A binder for this site on an HTH MarR-type domain-containing protein from Sphingomonadaceae faces a mixed surface. Acidic and basic side chains lie among small nonpolar ones and stretches of loop backbone, and covering any polar group means paying for the water it loses. The binder here is a nanobody. Every structure and outcome below is a computed estimate, and none has been measured.

Target sequence: MAAADALAPKLGRLQRMTEAAIRDAGDSGLTADEVAARLKMDRWSVQPRTSELRRKGIIRDSGQRRPNITGKAAIVWIAAPAEQPAS

Starting nanobody: EVQLVESGGGVVQPGGSLRLSCAASGSTSDILTMAWYRQAPGKQRELVALIRVNGLSSSADSVKGRFTISRVNAKDTVYLQMNSLRPEDTALYYCYMLQFSRGRVIEYWGQGTLVTVSS

Folding the sequences together gives this model.
């Protein structure tokens, strides 16, 4: 949805880039920090995208954890199984 | 296809300093993270410090202010500067690398270098 006007197209692209990075990592998955590092972006640009993608059912918690930049265990995200019957 | 080789460990008195180094060789493109872990006898391996490919770094709370990780991009070498060493820092220190290669995330571990802090 483009309600946030000037930011909405950029956030949609960032969400797609985040999804693609996670899919490319296969079953190994990526944390938000690792996505940010791979995309050469800061963590704060990527973290909300993982929450959005999780809510959409596009990514899921792998059950694995790896440390984020603060040293705390972070969710390792993986792509969710295809779930769209209309596609 | 990446090898990690640590060096710089040794015996040091409390309050002393050491600098560990870890050289990565082989196919070292697309490194996501390099880090140092340590394992004391009878304890679980724990993260000590990490550095991301974008230069952001951190140290564990137990060593914050005393240990600093740094990286030399030209040689894919990571260092751990260890100051104000304490007996509880005695451990086998491992270099770690997380790499994105061929659509996978791959973890590499070094063999370890021993640090002994004794009075």
């Amino acid at each position: 949805m483009a309600a946030a006007d000037a930011l909405a197209p950029k956030l949609g692209r960032l969400q797609r880039m985040t999804e693609a990075a996670i899919r490319d990592a296969g079953d190994s998955g990526l944390t938000a920090d690792e996505v940010a590092a791979r995309l050469k972006m800061d963590r704060w640009s990527v973290q909300p995208r993982t929450s959005e993608l999780r809510r959409k059912g596009i990514i899921r918690d792998s059950g694995q954890r790896r440390p984020n930049i603060t040293g705390k265990a972070a969710i390792v995200w993986i792509a969710a199984p295809a779930e769209q019957p209309a596609s | 296809e990446v090898q990690l080789v640590e060096s710089g460990g040794g015996v040091v008195q409390p309050g002393g300093s050491l600098r560990l180094s870890c050289a990565a060789s082989g196919s070292t493109s697309d490194i996501l993270t390099m880090a140092w872990y340590r394992q004391a006898p009878g304890k679980q391996r724990e993260l000590v410090a990490l550095i991301r490919v974008n230069g952001l770094s951190s140290s564990a709370d137990s060593v914050k202010g005393r240990f600093t990780i740094s990286r030399v991009n030209a040689k894919d070498t990571v260092y751990l500067q260890m100051n104000s060493l304490r007996p509880e820092d005695t451990a086998l220190y491992y270099c770690y690398m997380l790499q994105f290669s061929r659509g996978r995330v791959i973890e590499y571990w070094g063999q370890g270098t021993l640090v002994t802090v004794s009075s």

Residues are numbered sequentially along each chain, not by an antibody scheme. At the start, the nanobody's CDR1 meets target R38, CDR2 reaches target D33, A37, P67 and I69, and CDR3 covers target D24, A25, S28, L30, E34, R38 and R66. Each step edits the best nanobody so far, called the parent.

Step 1 pairs L56F with L98K, and the model expects binding to fall. In the parent, L56 in CDR2 rests on target I69, and L98 in CDR3 lies against target E34 and R66. A lysine could be drawn to the glutamate but repelled by the arginine. The variant cannot be placed reliably, so this remains conjecture, and the parent stays.

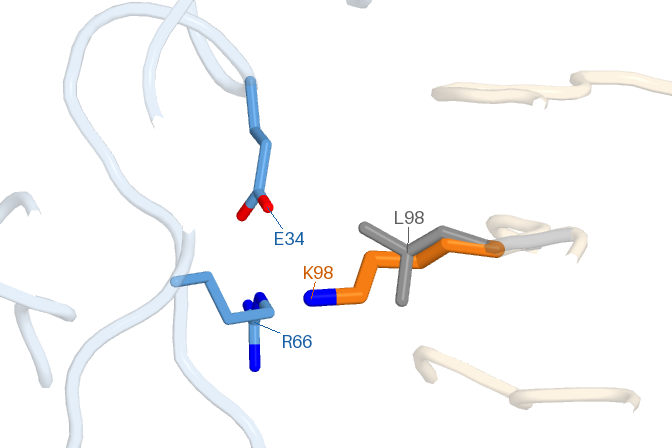
L98K laid onto the parent's pose beside target E34 and R66, with the old side chain gray, the new one orange and target residues blue. Each close-up shows one of several predicted models, with close polar atoms joined by dashes; the text counts only contacts that most of the models share.

In step 2, the R52F, R104K variant is predicted to bind better. Position 52 in CDR2 trades a salt bridge with target D33 and a hydrogen bond to the P67 backbone for ring packing across target D33, E34, A37, N68 and I69. Broad packing may be worth more than an ion pair that competes with water. Position 104 only grazes the target either way, making R52F the likelier cause. Both edits are kept.

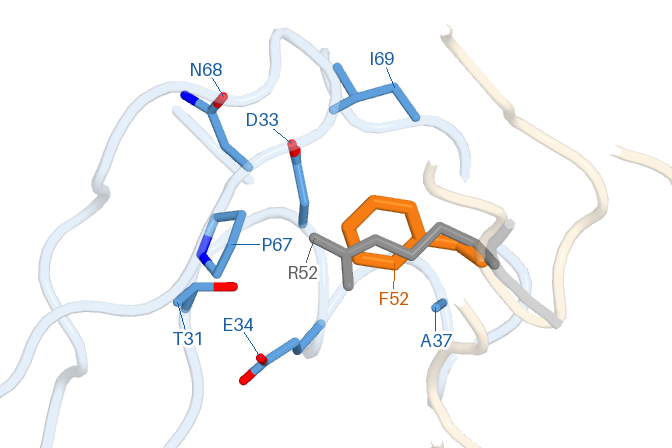
R52F among target D33, E34, A37, P67, N68 and I69.

Grafting D30T and L56I onto the new parent in step 3 loosens its predicted grip. D30 in CDR1 brushes target R38, whereas threonine makes no lasting contact, so a weak charge attraction may be lost. Isoleucine at 56 still meets target I69. Neither edit is kept.

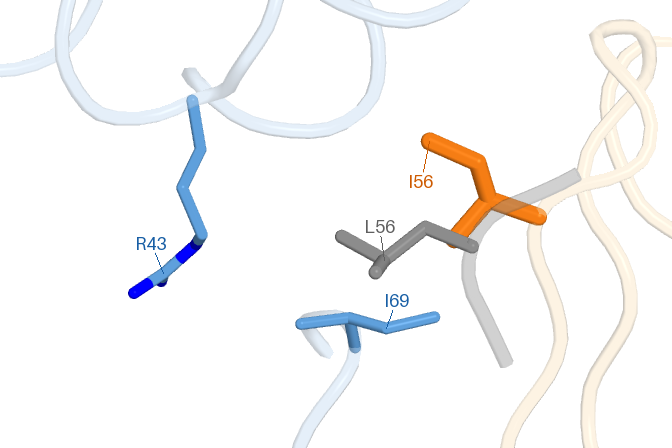
L56I beside target R43 and I69.

The L32I, R102P variant of step 4, modelled with the target, appears a much stronger binder. Residue 32 in CDR1 shifts its packing from target R38 to E34. In CDR3, P102 lightly touches target D24 where arginine had no stable contact, and neighboring G103 gains a backbone-to-backbone hydrogen bond with that aspartate. Proline may hold the loop in a suitable shape, though the two edits cannot be separated. Both carry forward.

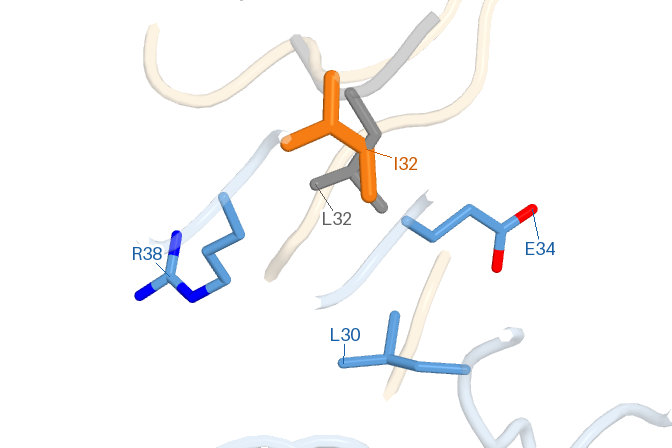
L32I beside target L30, E34 and R38.

For I32E with S58L in step 5, the model expects binding to fall sharply. No dependable complex emerges, but the parent suggests two hazards. Glutamate at 32 would face the like charge of target E34, and leucine at 58 adds bulk where serine hydrogen-bonds to the backbone of target I69. The parent stands.

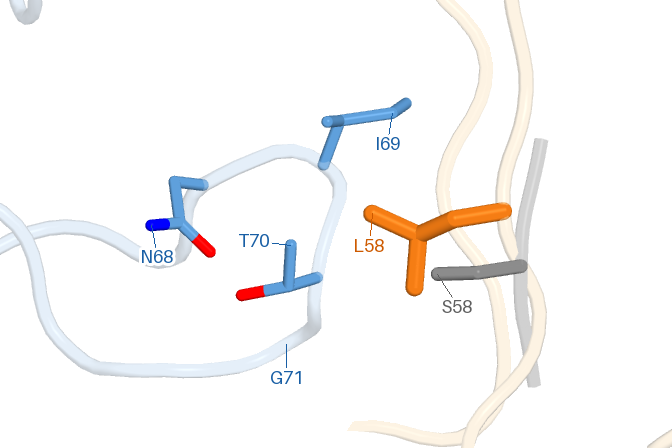
S58L beside target N68, I69, T70 and G71.

Step 6 gives the Y96S, L98G variant, which is predicted to bind worse. These CDR3 edits remove the tyrosine's glancing contact with target R66 and the leucine's packing against target E34 and R66. New contacts from binder T33 and L50 apparently do not make up for the lost cover, and the edits are dropped.

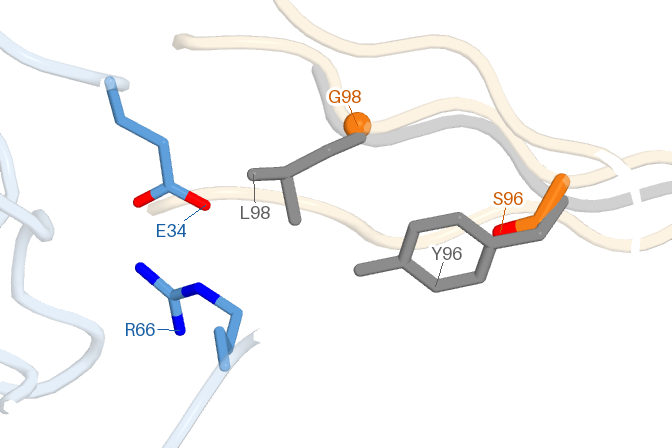
L98G and Y96S beside target E34 and R66.

Adding F52L and F100R in step 7 greatly weakens the modelled grip. L52 retains target A37 and I69 but no longer reaches D33 and E34. In CDR3, F100 spans target D24, A25 and R38; arginine forms a salt bridge with D24 but brings its positive charge close to R38. Lost packing and repulsion plausibly outweigh the new bridge, and the parent remains.

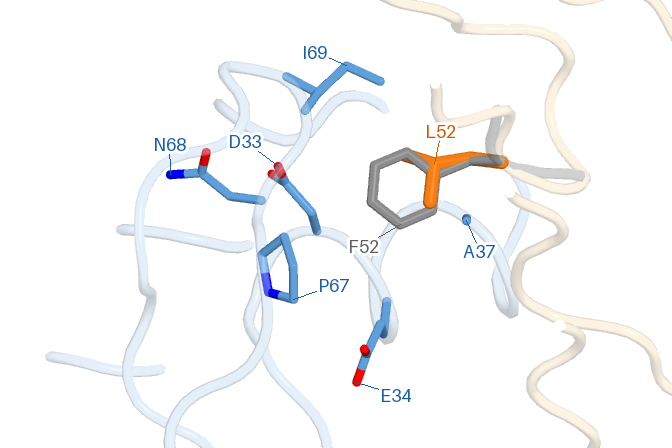
F52L among target D33, E34, A37 and I69.

Modelled in step 8, the V53I, F100W variant seems to bind about as well as the parent. Isoleucine sits on target A37 as valine does, and tryptophan keeps target D24 and R38 while losing A25. Another aromatic ring thus appears acceptable at 100, but the edits are not adopted.

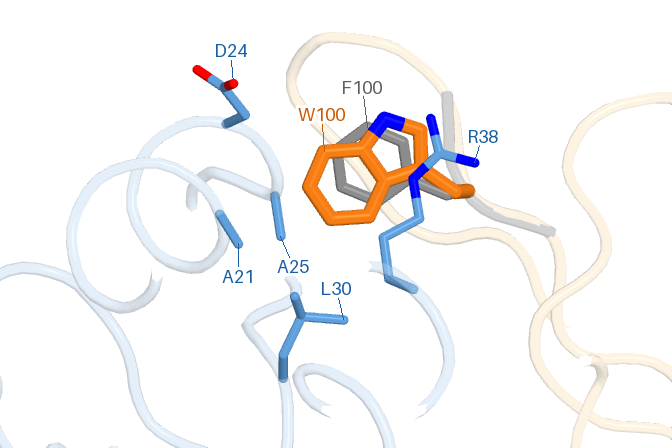
F100W beside target D24, A25 and R38.

For S57T with F100L in step 9, binding is expected to decline. Residue 57 in CDR2 only skims target I69 before and after. Leucine at 100 keeps target A25 and R38 but loses D24, suggesting that it fills this patch less well than a ring. The parent is retained.

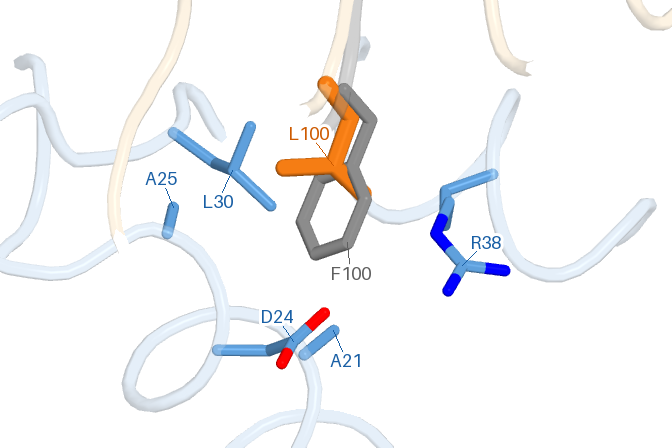
F100L beside target D24, A25 and R38.

The L50R, N54R, V105T variant of step 10 is predicted to bind far worse. In the parent, L50 lies near target P67, N68 and I69, N54 rests on target A37, and V105 meets target A25 and S28. None of these partners offers arginine a countercharge, and threonine makes a packing side chain more polar. With no trustworthy pose the cause is unresolved, and all three are discarded.

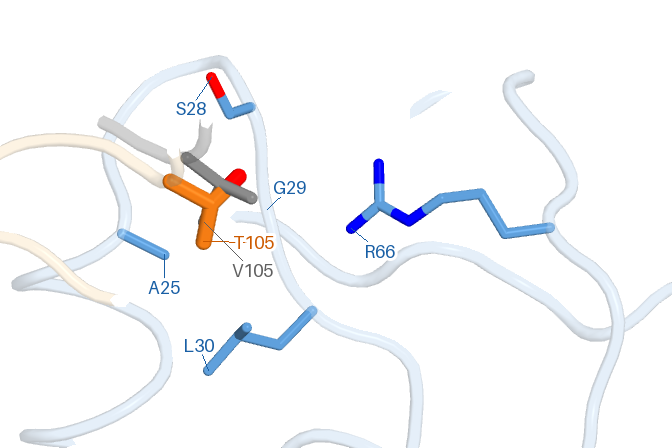
V105T beside target A25, S28, G29 and L30.

Placing L50W, S58W and F100T on the parent in step 11 severely loosens its predicted hold. Two tryptophans might crowd the target loop around I69, while threonine lacks the ring that covers target D24, A25 and R38. The variant's position is again too uncertain to check either idea, and the parent stays.

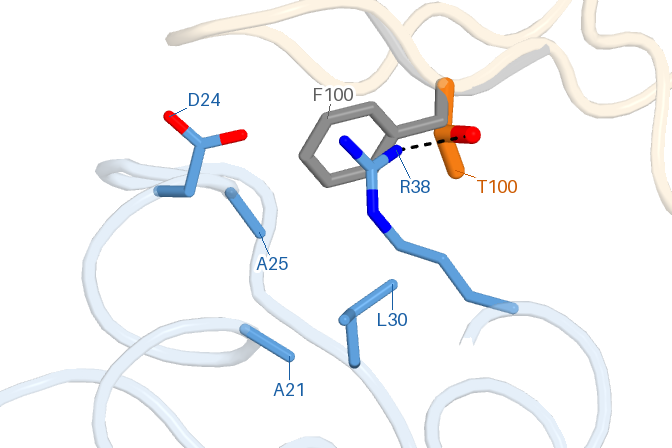
F100T beside target D24, A25 and R38.

In step 12, the modelled L50A, S58W, K104I variant looks a much weaker binder. W58 packs along target I69, T70 and G71 and hydrogen-bonds to the T70 backbone. A50 loses the leucine's light touch on that loop, and residue 104 stays peripheral. These contacts do not explain so large a loss. The edits are set aside.

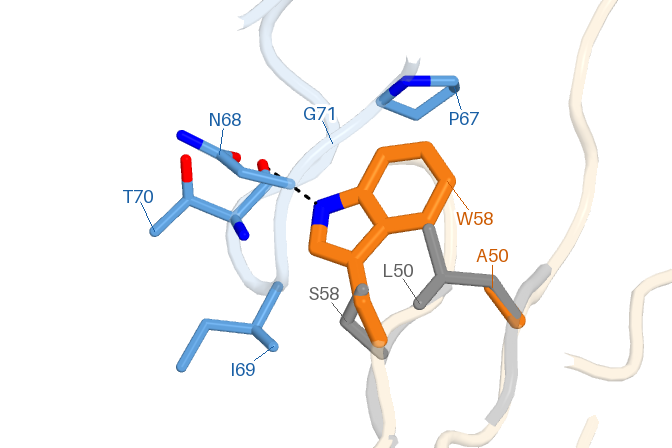
S58W and L50A beside target P67 through G71.

For I32A, V53R and L56W in step 13, the model expects a steep fall in binding. Residue 32 loses target E34, residue 53 loses target A37, and residue 56 leaves target I69 for A36, M41 and D42. Binder L47 and F100 also lose contacts, which suggests a wider shift of the interface. The parent is unchanged.

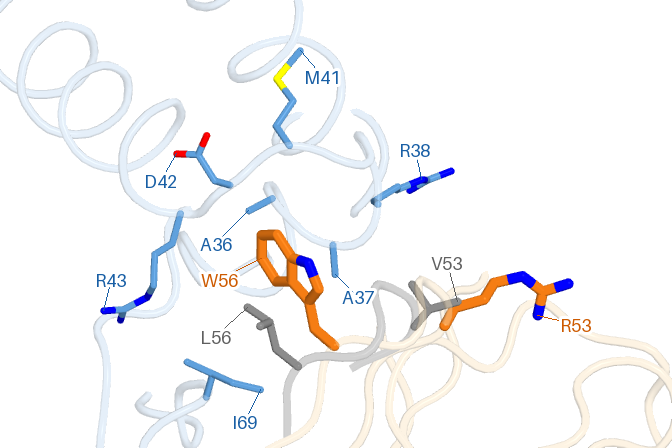
L56W and V53R near target A36, A37, M41, D42 and I69.

The F52V, V105N variant of step 14 is computed to bind much worse. Valine at 52 scarcely reaches target A37 and gives up the ring's other contacts. N105 keeps target S28 and adds hydrogen bonds to the A25 and G29 backbone, but these seemingly cannot offset the missing packing. Neither edit is carried forward.

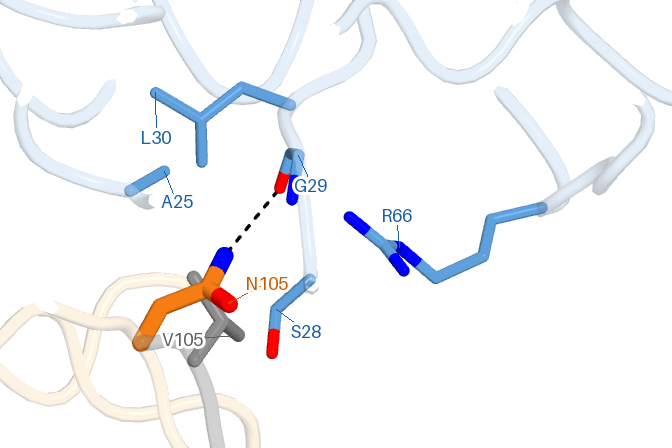
V105N beside target A25, S28 and G29.

Grafting S57K, S58G and K104R onto the parent in step 15 improves its predicted grip. Residues 57 and 104 remain marginal contacts, and G58 loses the serine's hydrogen bond to target I69. However, framework L47 now also packs against target G71, and binder L50 against target P67. Removing the side chain at 58 may let this face settle closer, though no variant isolates that effect. All three are kept, restoring the original R104.

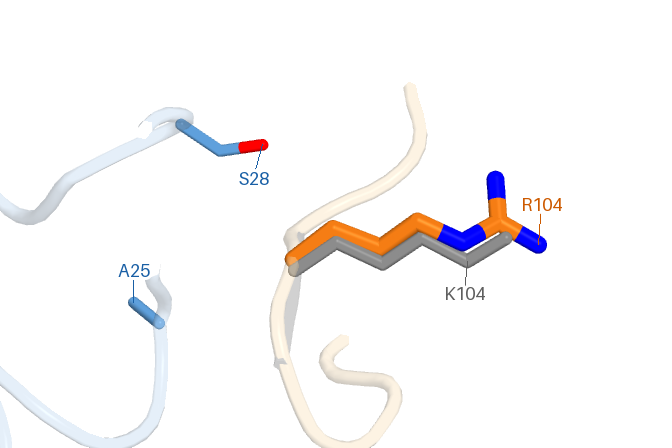
K104R beside target A25 and S28.

The V53S, N54Y variant of step 16, modelled in complex, seems no different as a binder. Packing on target A37 fades at both positions, while Y54 reaches target K40 and binder D30 forms a salt bridge with target R38. Gains and losses may cancel, and the parent stays.

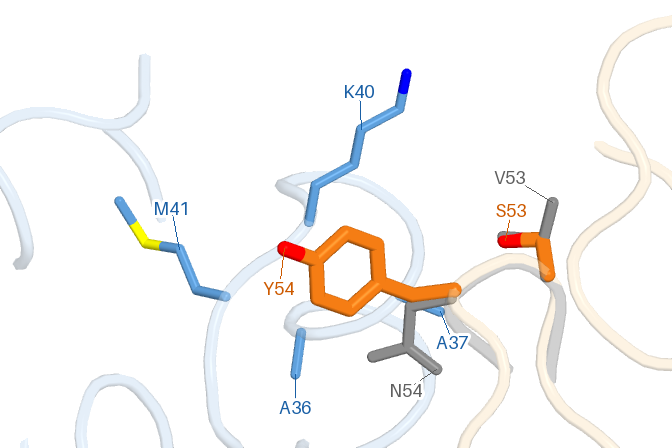
N54Y and V53S beside target A36, A37, K40 and M41.

For F52Y, F100L and V105T in step 17, the model expects binding to drop heavily. Y52 loses target E34 and N68, perhaps because its hydroxyl displaces the ring. L100 exchanges target D24 and A25 for L30, while T105 preserves the contacts with target S28. The first two edits are the likelier causes, and none is kept.

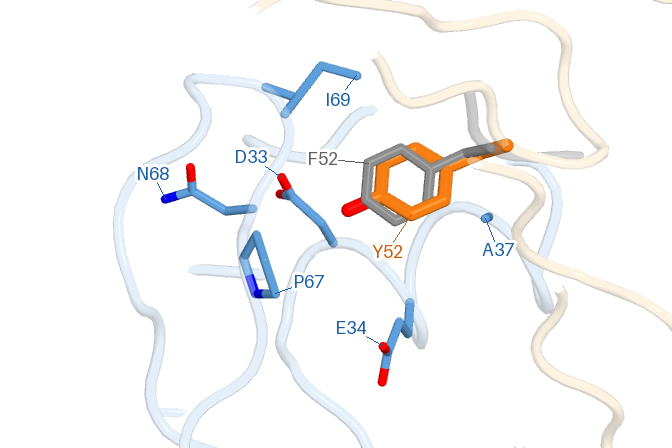
F52Y among target D33, E34, A37, N68 and I69.

The best design is the one from step 15. It differs from the start by L32I, R52F, S57K, S58G and R102P, has a confidently modelled interface, and is predicted to bind far better.

Final nanobody: EVQLVESGGGVVQPGGSLRLSCAASGSTSDIITMAWYRQAPGKQRELVALIFVNGLKGSADSVKGRFTISRVNAKDTVYLQMNSLRPEDTALYYCYMLQFSPGRVIEYWGQGTLVTVSS

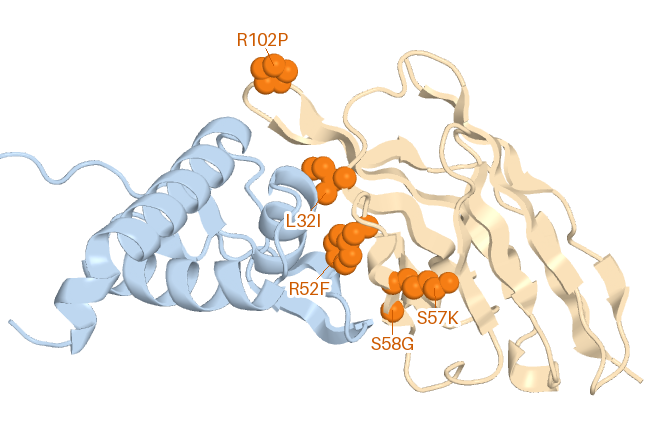
The final complex, with the target pale blue, the binder pale orange and side chains that differ from the start as orange spheres.

For this target, the predictions favor nonpolar packing, even across charged residues. Two binder rings appear central: phenylalanine at 52, over target D33, E34, A37, N68 and I69, and phenylalanine or tryptophan at 100, against target D24 and R38. Around them, the favored side chains are aliphatic: I32 on target E34 and R38, L98 on E34 and R66, L47 and L50 on P67, and V105 on S28. The preferred design also has proline at 102, beside a backbone hydrogen bond to target D24, and glycine at 58. Positions 53, 54 and 104 tolerate some variation.

Because the edits come in groups, the cautions are inferences. The predictions disfavor shrinking either ring, adding bulk at 58, replacing leucine at 56, stripping the side chain at 32 or 98, and placing a charge beside a like charge on the target.